An aspartate on one of the target's helices stood out at this site, hydrogen-bonded to both backbone and side chain in the first binding loop of a nanobody (VHH). The target was a bacterial carboxymuconolactone decarboxylase-like domain-containing protein, possibly just one domain of it. All structures and outcomes here were predicted by computation, and none was measured.

Target sequence: MQEMRSHFGDAADKWIGAIHDIYPEFAKVNVEFPFGELYRRDVVDDKTRELCTVAALTVQGFALPELKVHVKGALNTGSSRAEILEIITQMIAYCGFPAATNALLATKEAFDELDAAS

Starting nanobody: QVQLVESGGGLVQPGGSLRLSCAASGFGFSRRTMNWVRQPPGKGLEWVSGINGNGDRTTYADSVEGRFTIIRDNDKKMVYLQMTSLKTEDTAVYYCARYIPEFFNAVYEHEGQGTQVTVSS

A model of the two together, with the target as the first chain:
Amino acid sequence: MQEMRSHFGDAADKWIGAIHDIYPEFAKVNVEFPFGELYRRDVVDDKTRELCTVAALTVQGFALPELKVHVKGALNTGSSRAEILEIITQMIAYCGFPAATNALLATKEAFDELDAAS
Amino acid sequence: QVQLVESGGGLVQPGGSLRLSCAASGFGFSRRTMNWVRQPPGKGLEWVSGINGNGDRTTYADSVEGRFTIIRDNDKKMVYLQMTSLKTEDTAVYYCARYIPEFFNAVYEHEGQGTQVTVSS
């Protein structure tokens, strides 16, 4: 994929670039530590990993651009739209209606983007 | 050590068919979405197709949908790409790749040398 960096590519590239401009060591640690080791571990399949990431970002409530990336990743790793929506709905119990609603709306945006590209 | 070894490429005429193979080892193969990516001459990598860990979901780039079929065999740790109705624009080095989610993006990681497909009259 030219999309190795590109689904939030321009925005993520600008964020990483700005961090690198201010403090390259932070940018290096941010990229190398979590991505170099955590995401190459094989104990959990990538469908499960992506659904857990969707749940975590829903509860955080502020990382909606990243949530859209991982909603698409959950689809690409075998989750249905219904499964993704059910995970977000379950998070009401852990983050309340406002955060879960924002996650649901961002998820709708991700689905609409995929439908428009078809 | 992670290894992905591609084979099955060759020279074919437009309209022809090929089946590419990828032998995988050194990682939890059945837990990973696997992909084919390709690099046309003088261009960057482009994504071609993906298949999830248990094989029940496949995805394709618009340019190959209906012509290519991705298949996996988890017992043999193999991924295949059945290509039909080949066009000259399908000429590229084809790599098999693991899907790796990253914090801000998705990454297709390839380790092999790839297999050359040349579609020419």

Numbering runs sequentially along each chain and follows no antibody scheme. Every swap was made in the binder, on the best version so far, called the working design.

Round 1 combined Y99K, P101A and N105Q, and the variant was predicted to be a worse binder than the start. Binder Tyr99 had hydrogen-bonded to target Glu50, Pro101 had rested against that same glutamate, and Asn105 had only grazed the surface. The variant could not be placed reliably, and no single swap could be blamed.

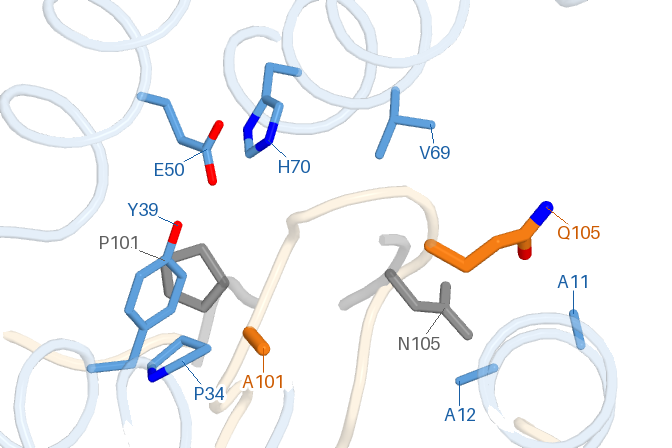
N105Q and P101A, with old side chains in gray, new ones in orange, and target residues including Glu50 and Val69 in blue. Dashes in these pictures mark polar contacts in a single prediction; some don't hold up in repeat predictions, and the text doesn't count them.

Round 2 brought R31V, Y99K and F103Y: predicted binding fell sharply. Binder Arg31 had hydrogen-bonded to the backbone of target Asp42 and Val43, which a valine side chain cannot do, and binder Phe103 had lain against target Phe35. With Tyr99 also replaced and no dependable pose, the causes stayed entangled.

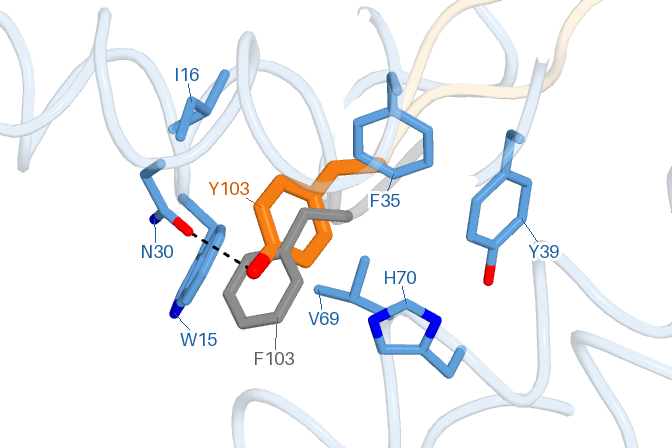
F103Y near target Phe35, Tyr39 and His70.

In round 3, N105I weakened the modelled association relative to the working design. The asparagine had merely brushed target His7 and Val69, and the variant had no trustworthy pose, so the contacts did not explain the loss.

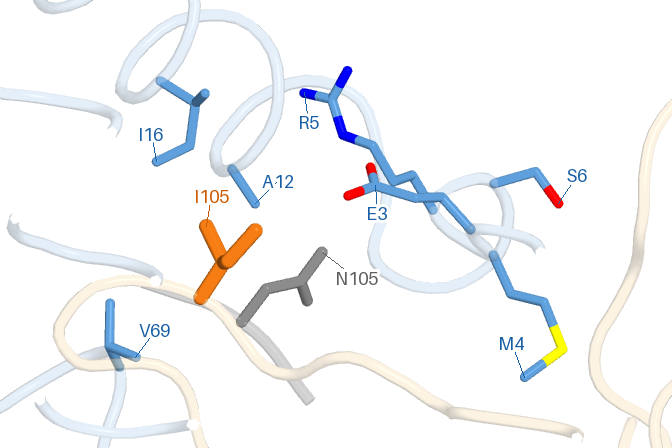
N105I near target Ala12, Ile16 and Val69.

Round 4's R32H, N52S and Y108N appeared, in the model, to leave binding no better or worse, and were not kept. Binder Arg32 had formed a salt bridge with target Asp42 and hydrogen-bonded to nearby backbone. In a shifted pose, histidine still reached Asp42 through a hydrogen bond. Binder Ser52 only skimmed target Thr77 and Gly78, where asparagine had packed, and position 108 stayed peripheral.

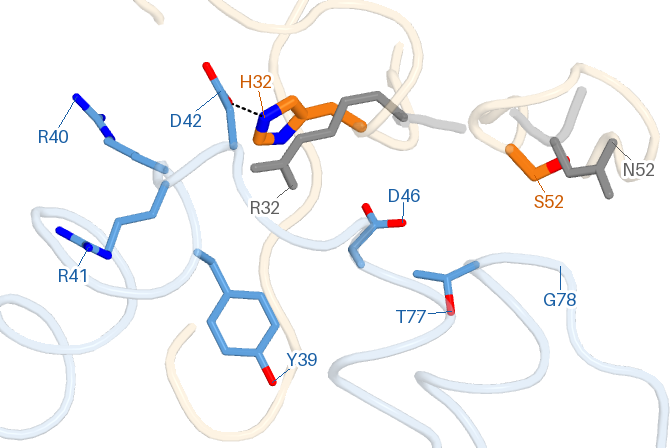
R32H and N52S with target Arg40, Asp42, Thr77 and Gly78.

With T33A and Y99H in round 5, the computed grip was far looser. Binder Thr33 and Tyr99 had hydrogen-bonded to target Asp46 and Glu50, respectively. Hydroxyls make good donors to carboxylates, so removing both plausibly hurt, though no reliable structure emerged to support this.

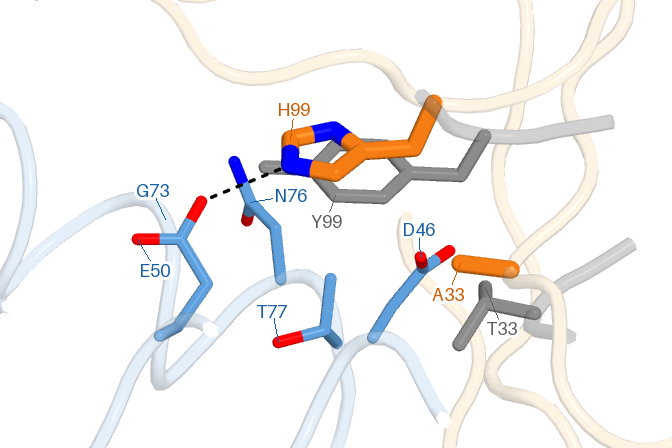
T33A and Y99H with target Asp46, Glu50 and Thr77.

Round 6 combined R31N, N52Q and I100G, giving a worse predicted binder with no settled pose. Binder Ile100 had leaned on target Tyr39 and Arg40, packing that glycine cannot supply. Shortening Arg31 or lengthening Asn52 in the binder may also have contributed.

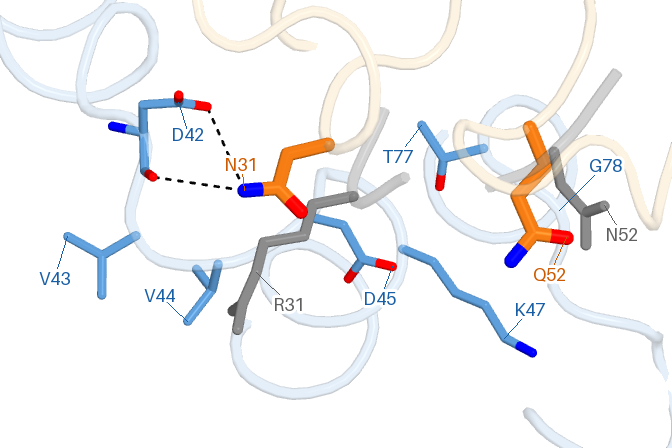
R31N and N52Q with target Asp42, Val43, Thr77 and Gly78.

Round 7 brought R32W: predicted binding stayed put, and arginine was retained. Tryptophan replaced the salt bridge to target Asp42 with a hydrogen bond and lay against target Tyr39 and Asp46. Together with the histidine result, this suggested that a positive charge was optional here.

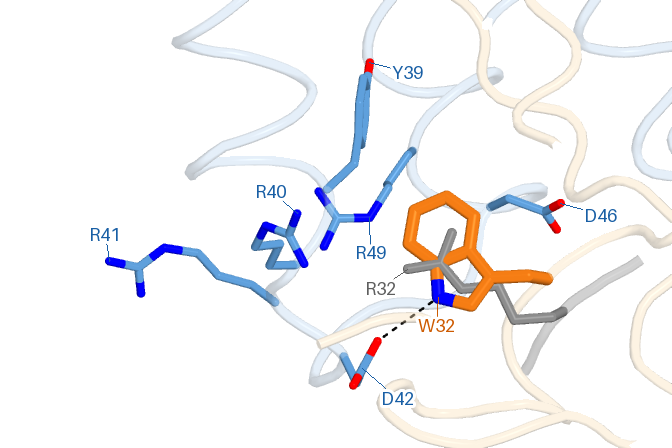
R32W among target Tyr39, Asp42 and Asp46.

In round 8, F27Y weakened the computed association. Binder Phe27 had scarcely met target Asp42, and the variant's placement was uncertain, leaving the cost of the added hydroxyl unexplained.

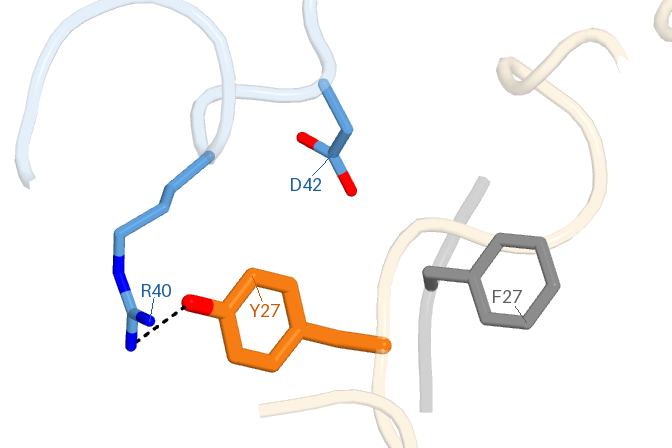
F27Y near target Arg40 and Asp42.

Round 9's R31N, T33S and N105P appeared to leave the nanobody worse at binding in the model, without a credible pose. Asparagine lacks arginine's reach toward the target backbone, serine lacks the methyl that may have helped threonine sit against target Thr77, and proline constrains a loop. Any of these could have mattered.

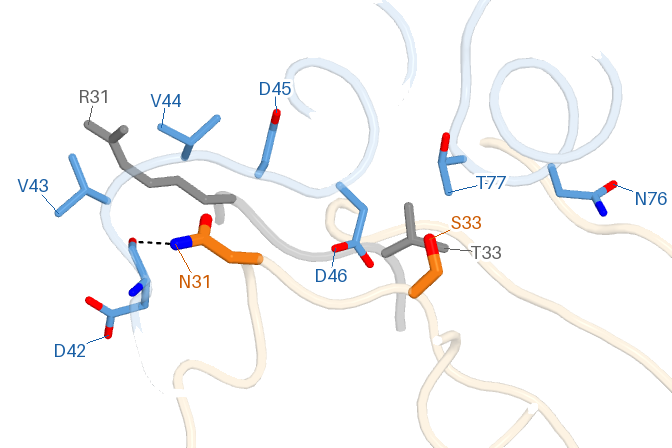
R31N and T33S with target Asp42, Asp46 and Thr77.

With R31I, Y99N and F104E in round 10, the predicted grip was much looser, and the start remained the working design. Binder Phe104 had nestled against target Trp15 and Glu66, where a glutamate might be repelled by the latter. The hydrogen-bonding side chains of binder Arg31 and Tyr99 were replaced too, however, and no firm pose emerged.

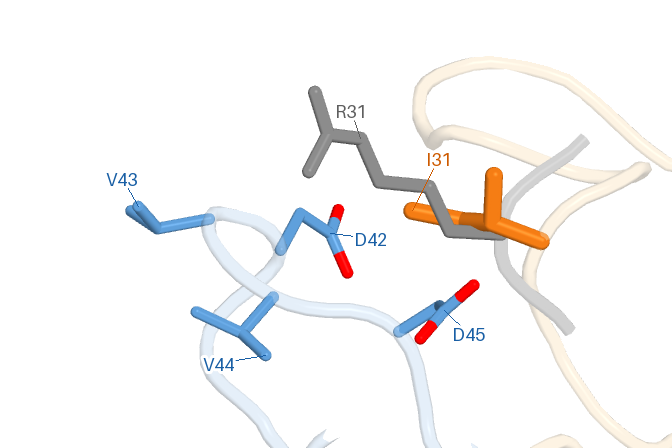
R31I beside target Asp42, Val43, Val44 and Asp45.

Round 11 paired G28I with A106P, and this variant, predicted to be a better binder, became the working design. Binder Ile28 kept glycine's backbone hydrogen bond to target Asp42 and added packing against it. Binder Pro106 met target Val69, whereas alanine had lacked a steady partner. Extra contact surface or a stiffer loop may have helped, but neither swap was tested alone.

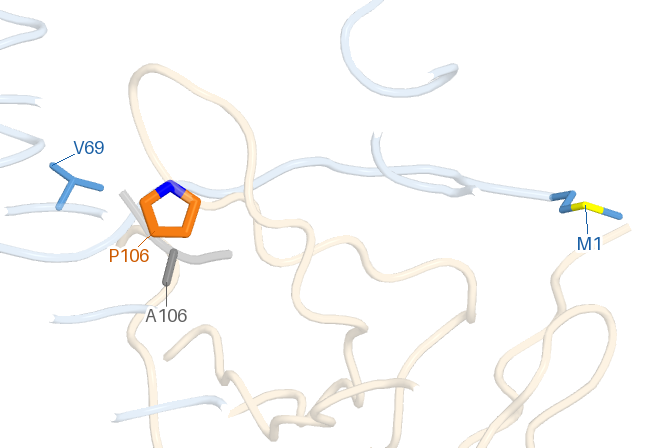
A106P with target Met1 and Val69.

Round 12 brought Y108V: predicted binding went down, so tyrosine stayed. By now binder Tyr108 lay against target Ser6 and Phe8 and paired its backbone with Ser6. Valine held no lasting contact and the pose moved, suggesting that the ring had become useful since round 4, when it hardly touched the target.

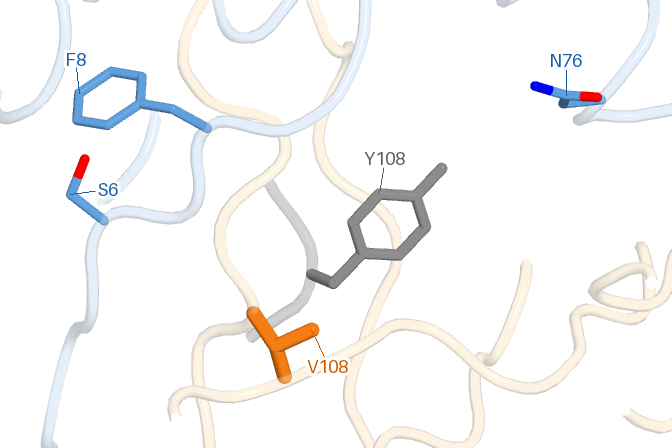
Y108V near target Ser6 and Phe8.

In round 13, R32G greatly weakened the modelled association and was dropped. Arginine's bonds to target Asp42 and the neighbouring backbone were forfeited, and no reliable pose remained. Since histidine and tryptophan had been tolerated, the position seemed to need a sizeable side chain able to bond with Asp42.

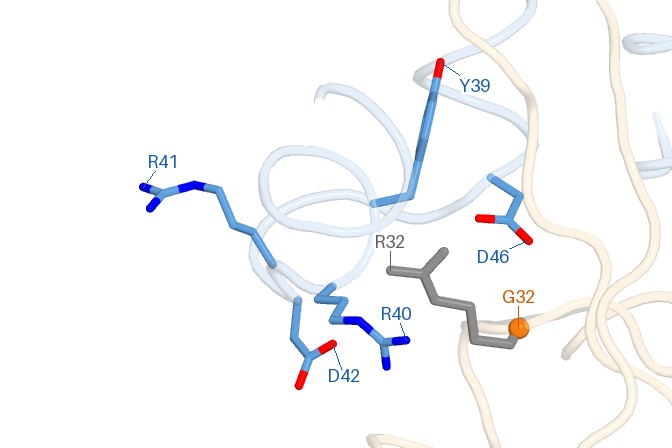
R32G among target Tyr39, Arg40, Arg41 and Asp42.

Round 14's E102Y appeared, in the model, to leave the nanobody better at binding, and was carried forward. The glutamate had formed a salt bridge with target Arg5 and touched Phe35 and Tyr39. Tyrosine packed against target Ile16, Pro34 and Phe35, hydrogen-bonded to Asn30, and kept the backbone bond to His70. A ring with a polar tip probably suited this largely nonpolar patch, although the pose also shifted.

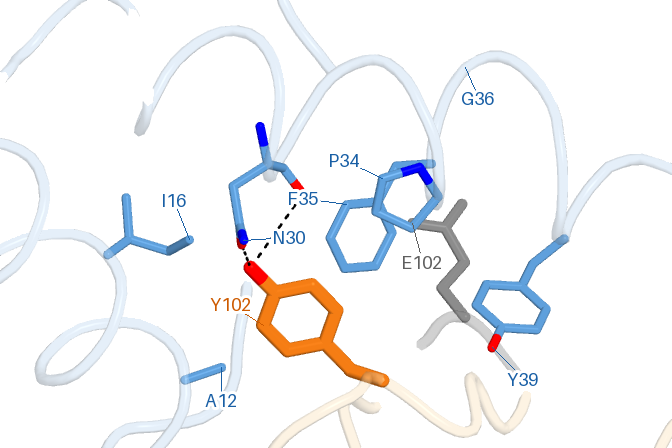
E102Y among target Ile16, Asn30, Pro34 and Phe35.

With N105G, Y108F and E109D in round 15, the computed grip was tighter, and all three were kept. After the preceding shift, binder Tyr108 had only grazed target His7, whereas Phe108 packed against target Phe8 and paired with its backbone. Binder positions 105 and 109 made glancing contact before and after. The phenylalanine offered the most visible explanation, but its effect was not isolated.

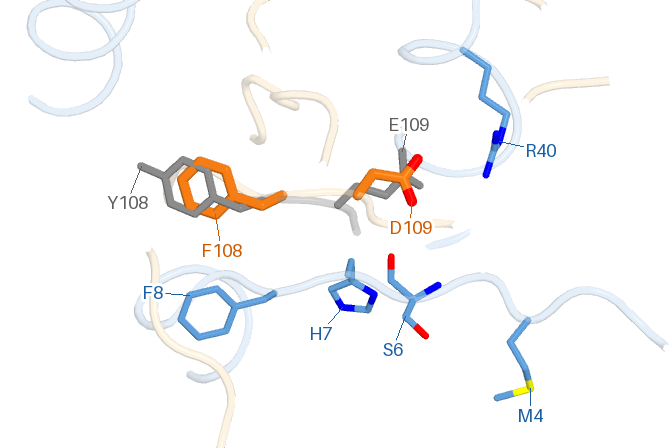
E109D and Y108F with target Ser6, His7 and Phe8.

Round 16 reversed one of those swaps with D109E, giving a better predicted binder and a new working design. Aspartate had hardly reached the target, while glutamate, one methylene longer, formed a salt bridge with target Arg5 and a hydrogen bond with His7. Glutamate had lacked these contacts before round 15, so its reach apparently paid off in the setting of the accompanying swaps.

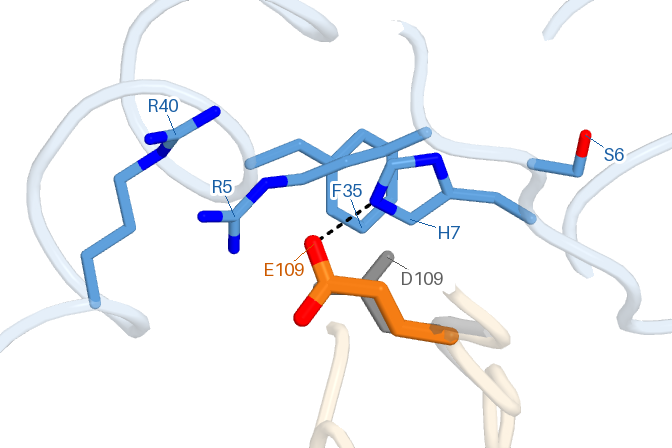
D109E beside target Arg5, Ser6 and His7.

Round 17 brought F104N and F108P: predicted binding dropped steeply, and both were discarded. Binder Phe104 had covered target Trp15 and Ile19, while asparagine retained only Trp15. Proline kept a backbone bond to target Phe8 but lost the packing against it. Losing aromatic surface was a likely cause, though more distant bonds to target Asp42 and Asp46 also vanished.

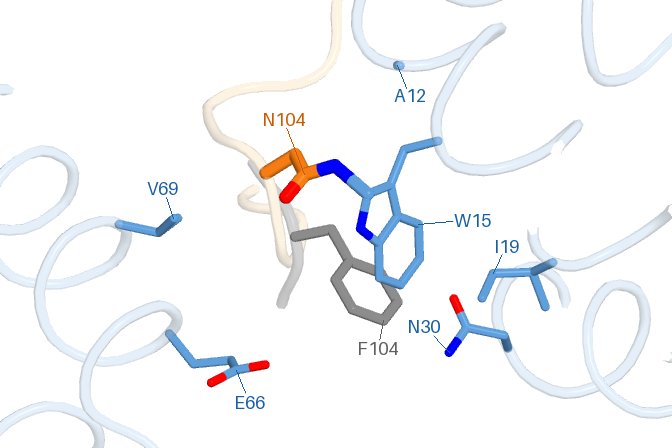
F104N near target Trp15 and Ile19.

In round 18, I28K did not appreciably alter the predicted association, and isoleucine stayed. Both residues rested against target Asp42 and bonded to it through their backbone. Lysine gained no salt bridge, and binder Thr33 lost a hydrogen bond to target Asp46 at no evident cost.

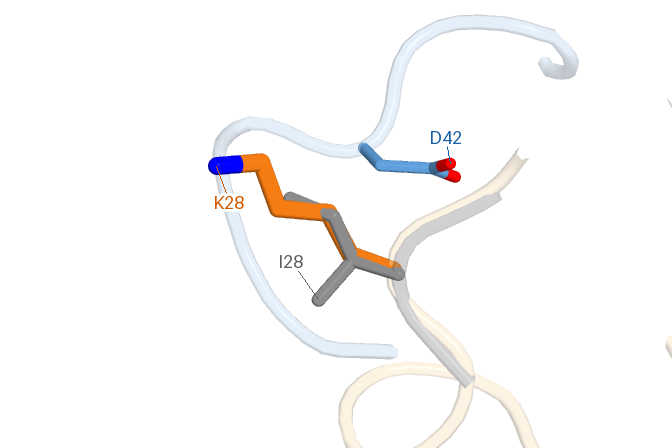
I28K beside target Asp42.

The best design overall came from round 16. It carried G28I, E102Y, N105G, A106P and Y108F, had a confidently modelled interface, and was predicted to bind far better than the start.

Final nanobody: QVQLVESGGGLVQPGGSLRLSCAASGFIFSRRTMNWVRQPPGKGLEWVSGINGNGDRTTYADSVEGRFTIIRDNDKKMVYLQMTSLKTEDTAVYYCARYIPYFFGPVFEHEGQGTQVTVSS

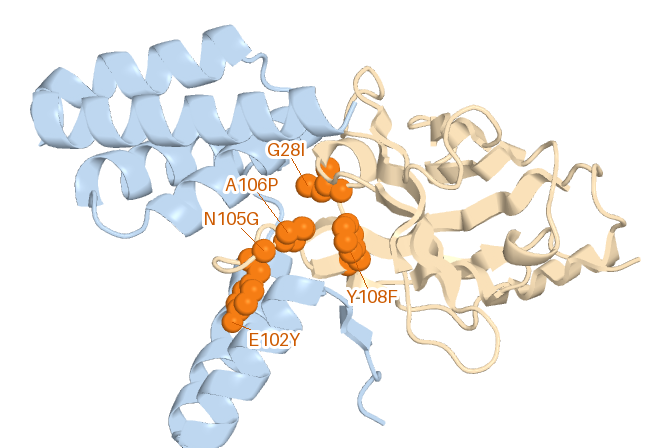
The whole final complex, with the target in pale blue, the binder in pale orange, and side chains that differ from the start as orange spheres.

At the target's acidic patch of Asp42, Asp46 and Glu50, the predictions favored hydrogen-bond donors. Binder position 32 accepted arginine, histidine or tryptophan, while Arg31, Thr33 and Tyr99 seemed worth keeping, although they were only changed alongside other residues. Against the target's nonpolar surfaces, the favored binder offered aromatic rings: tyrosine at 102, supported by a single swap, and phenylalanine at 103, 104 and 108, on less direct evidence. Binder Ile100 and Pro101 supplied further packing, and glutamate suited position 109 better than the shorter aspartate. Position 28 took isoleucine or lysine about equally well alongside Pro106. The models argued against glycine at binder position 32, tyrosine at 27, isoleucine at 105 and valine at 108, and against stripping the rings from 104 and 108 together.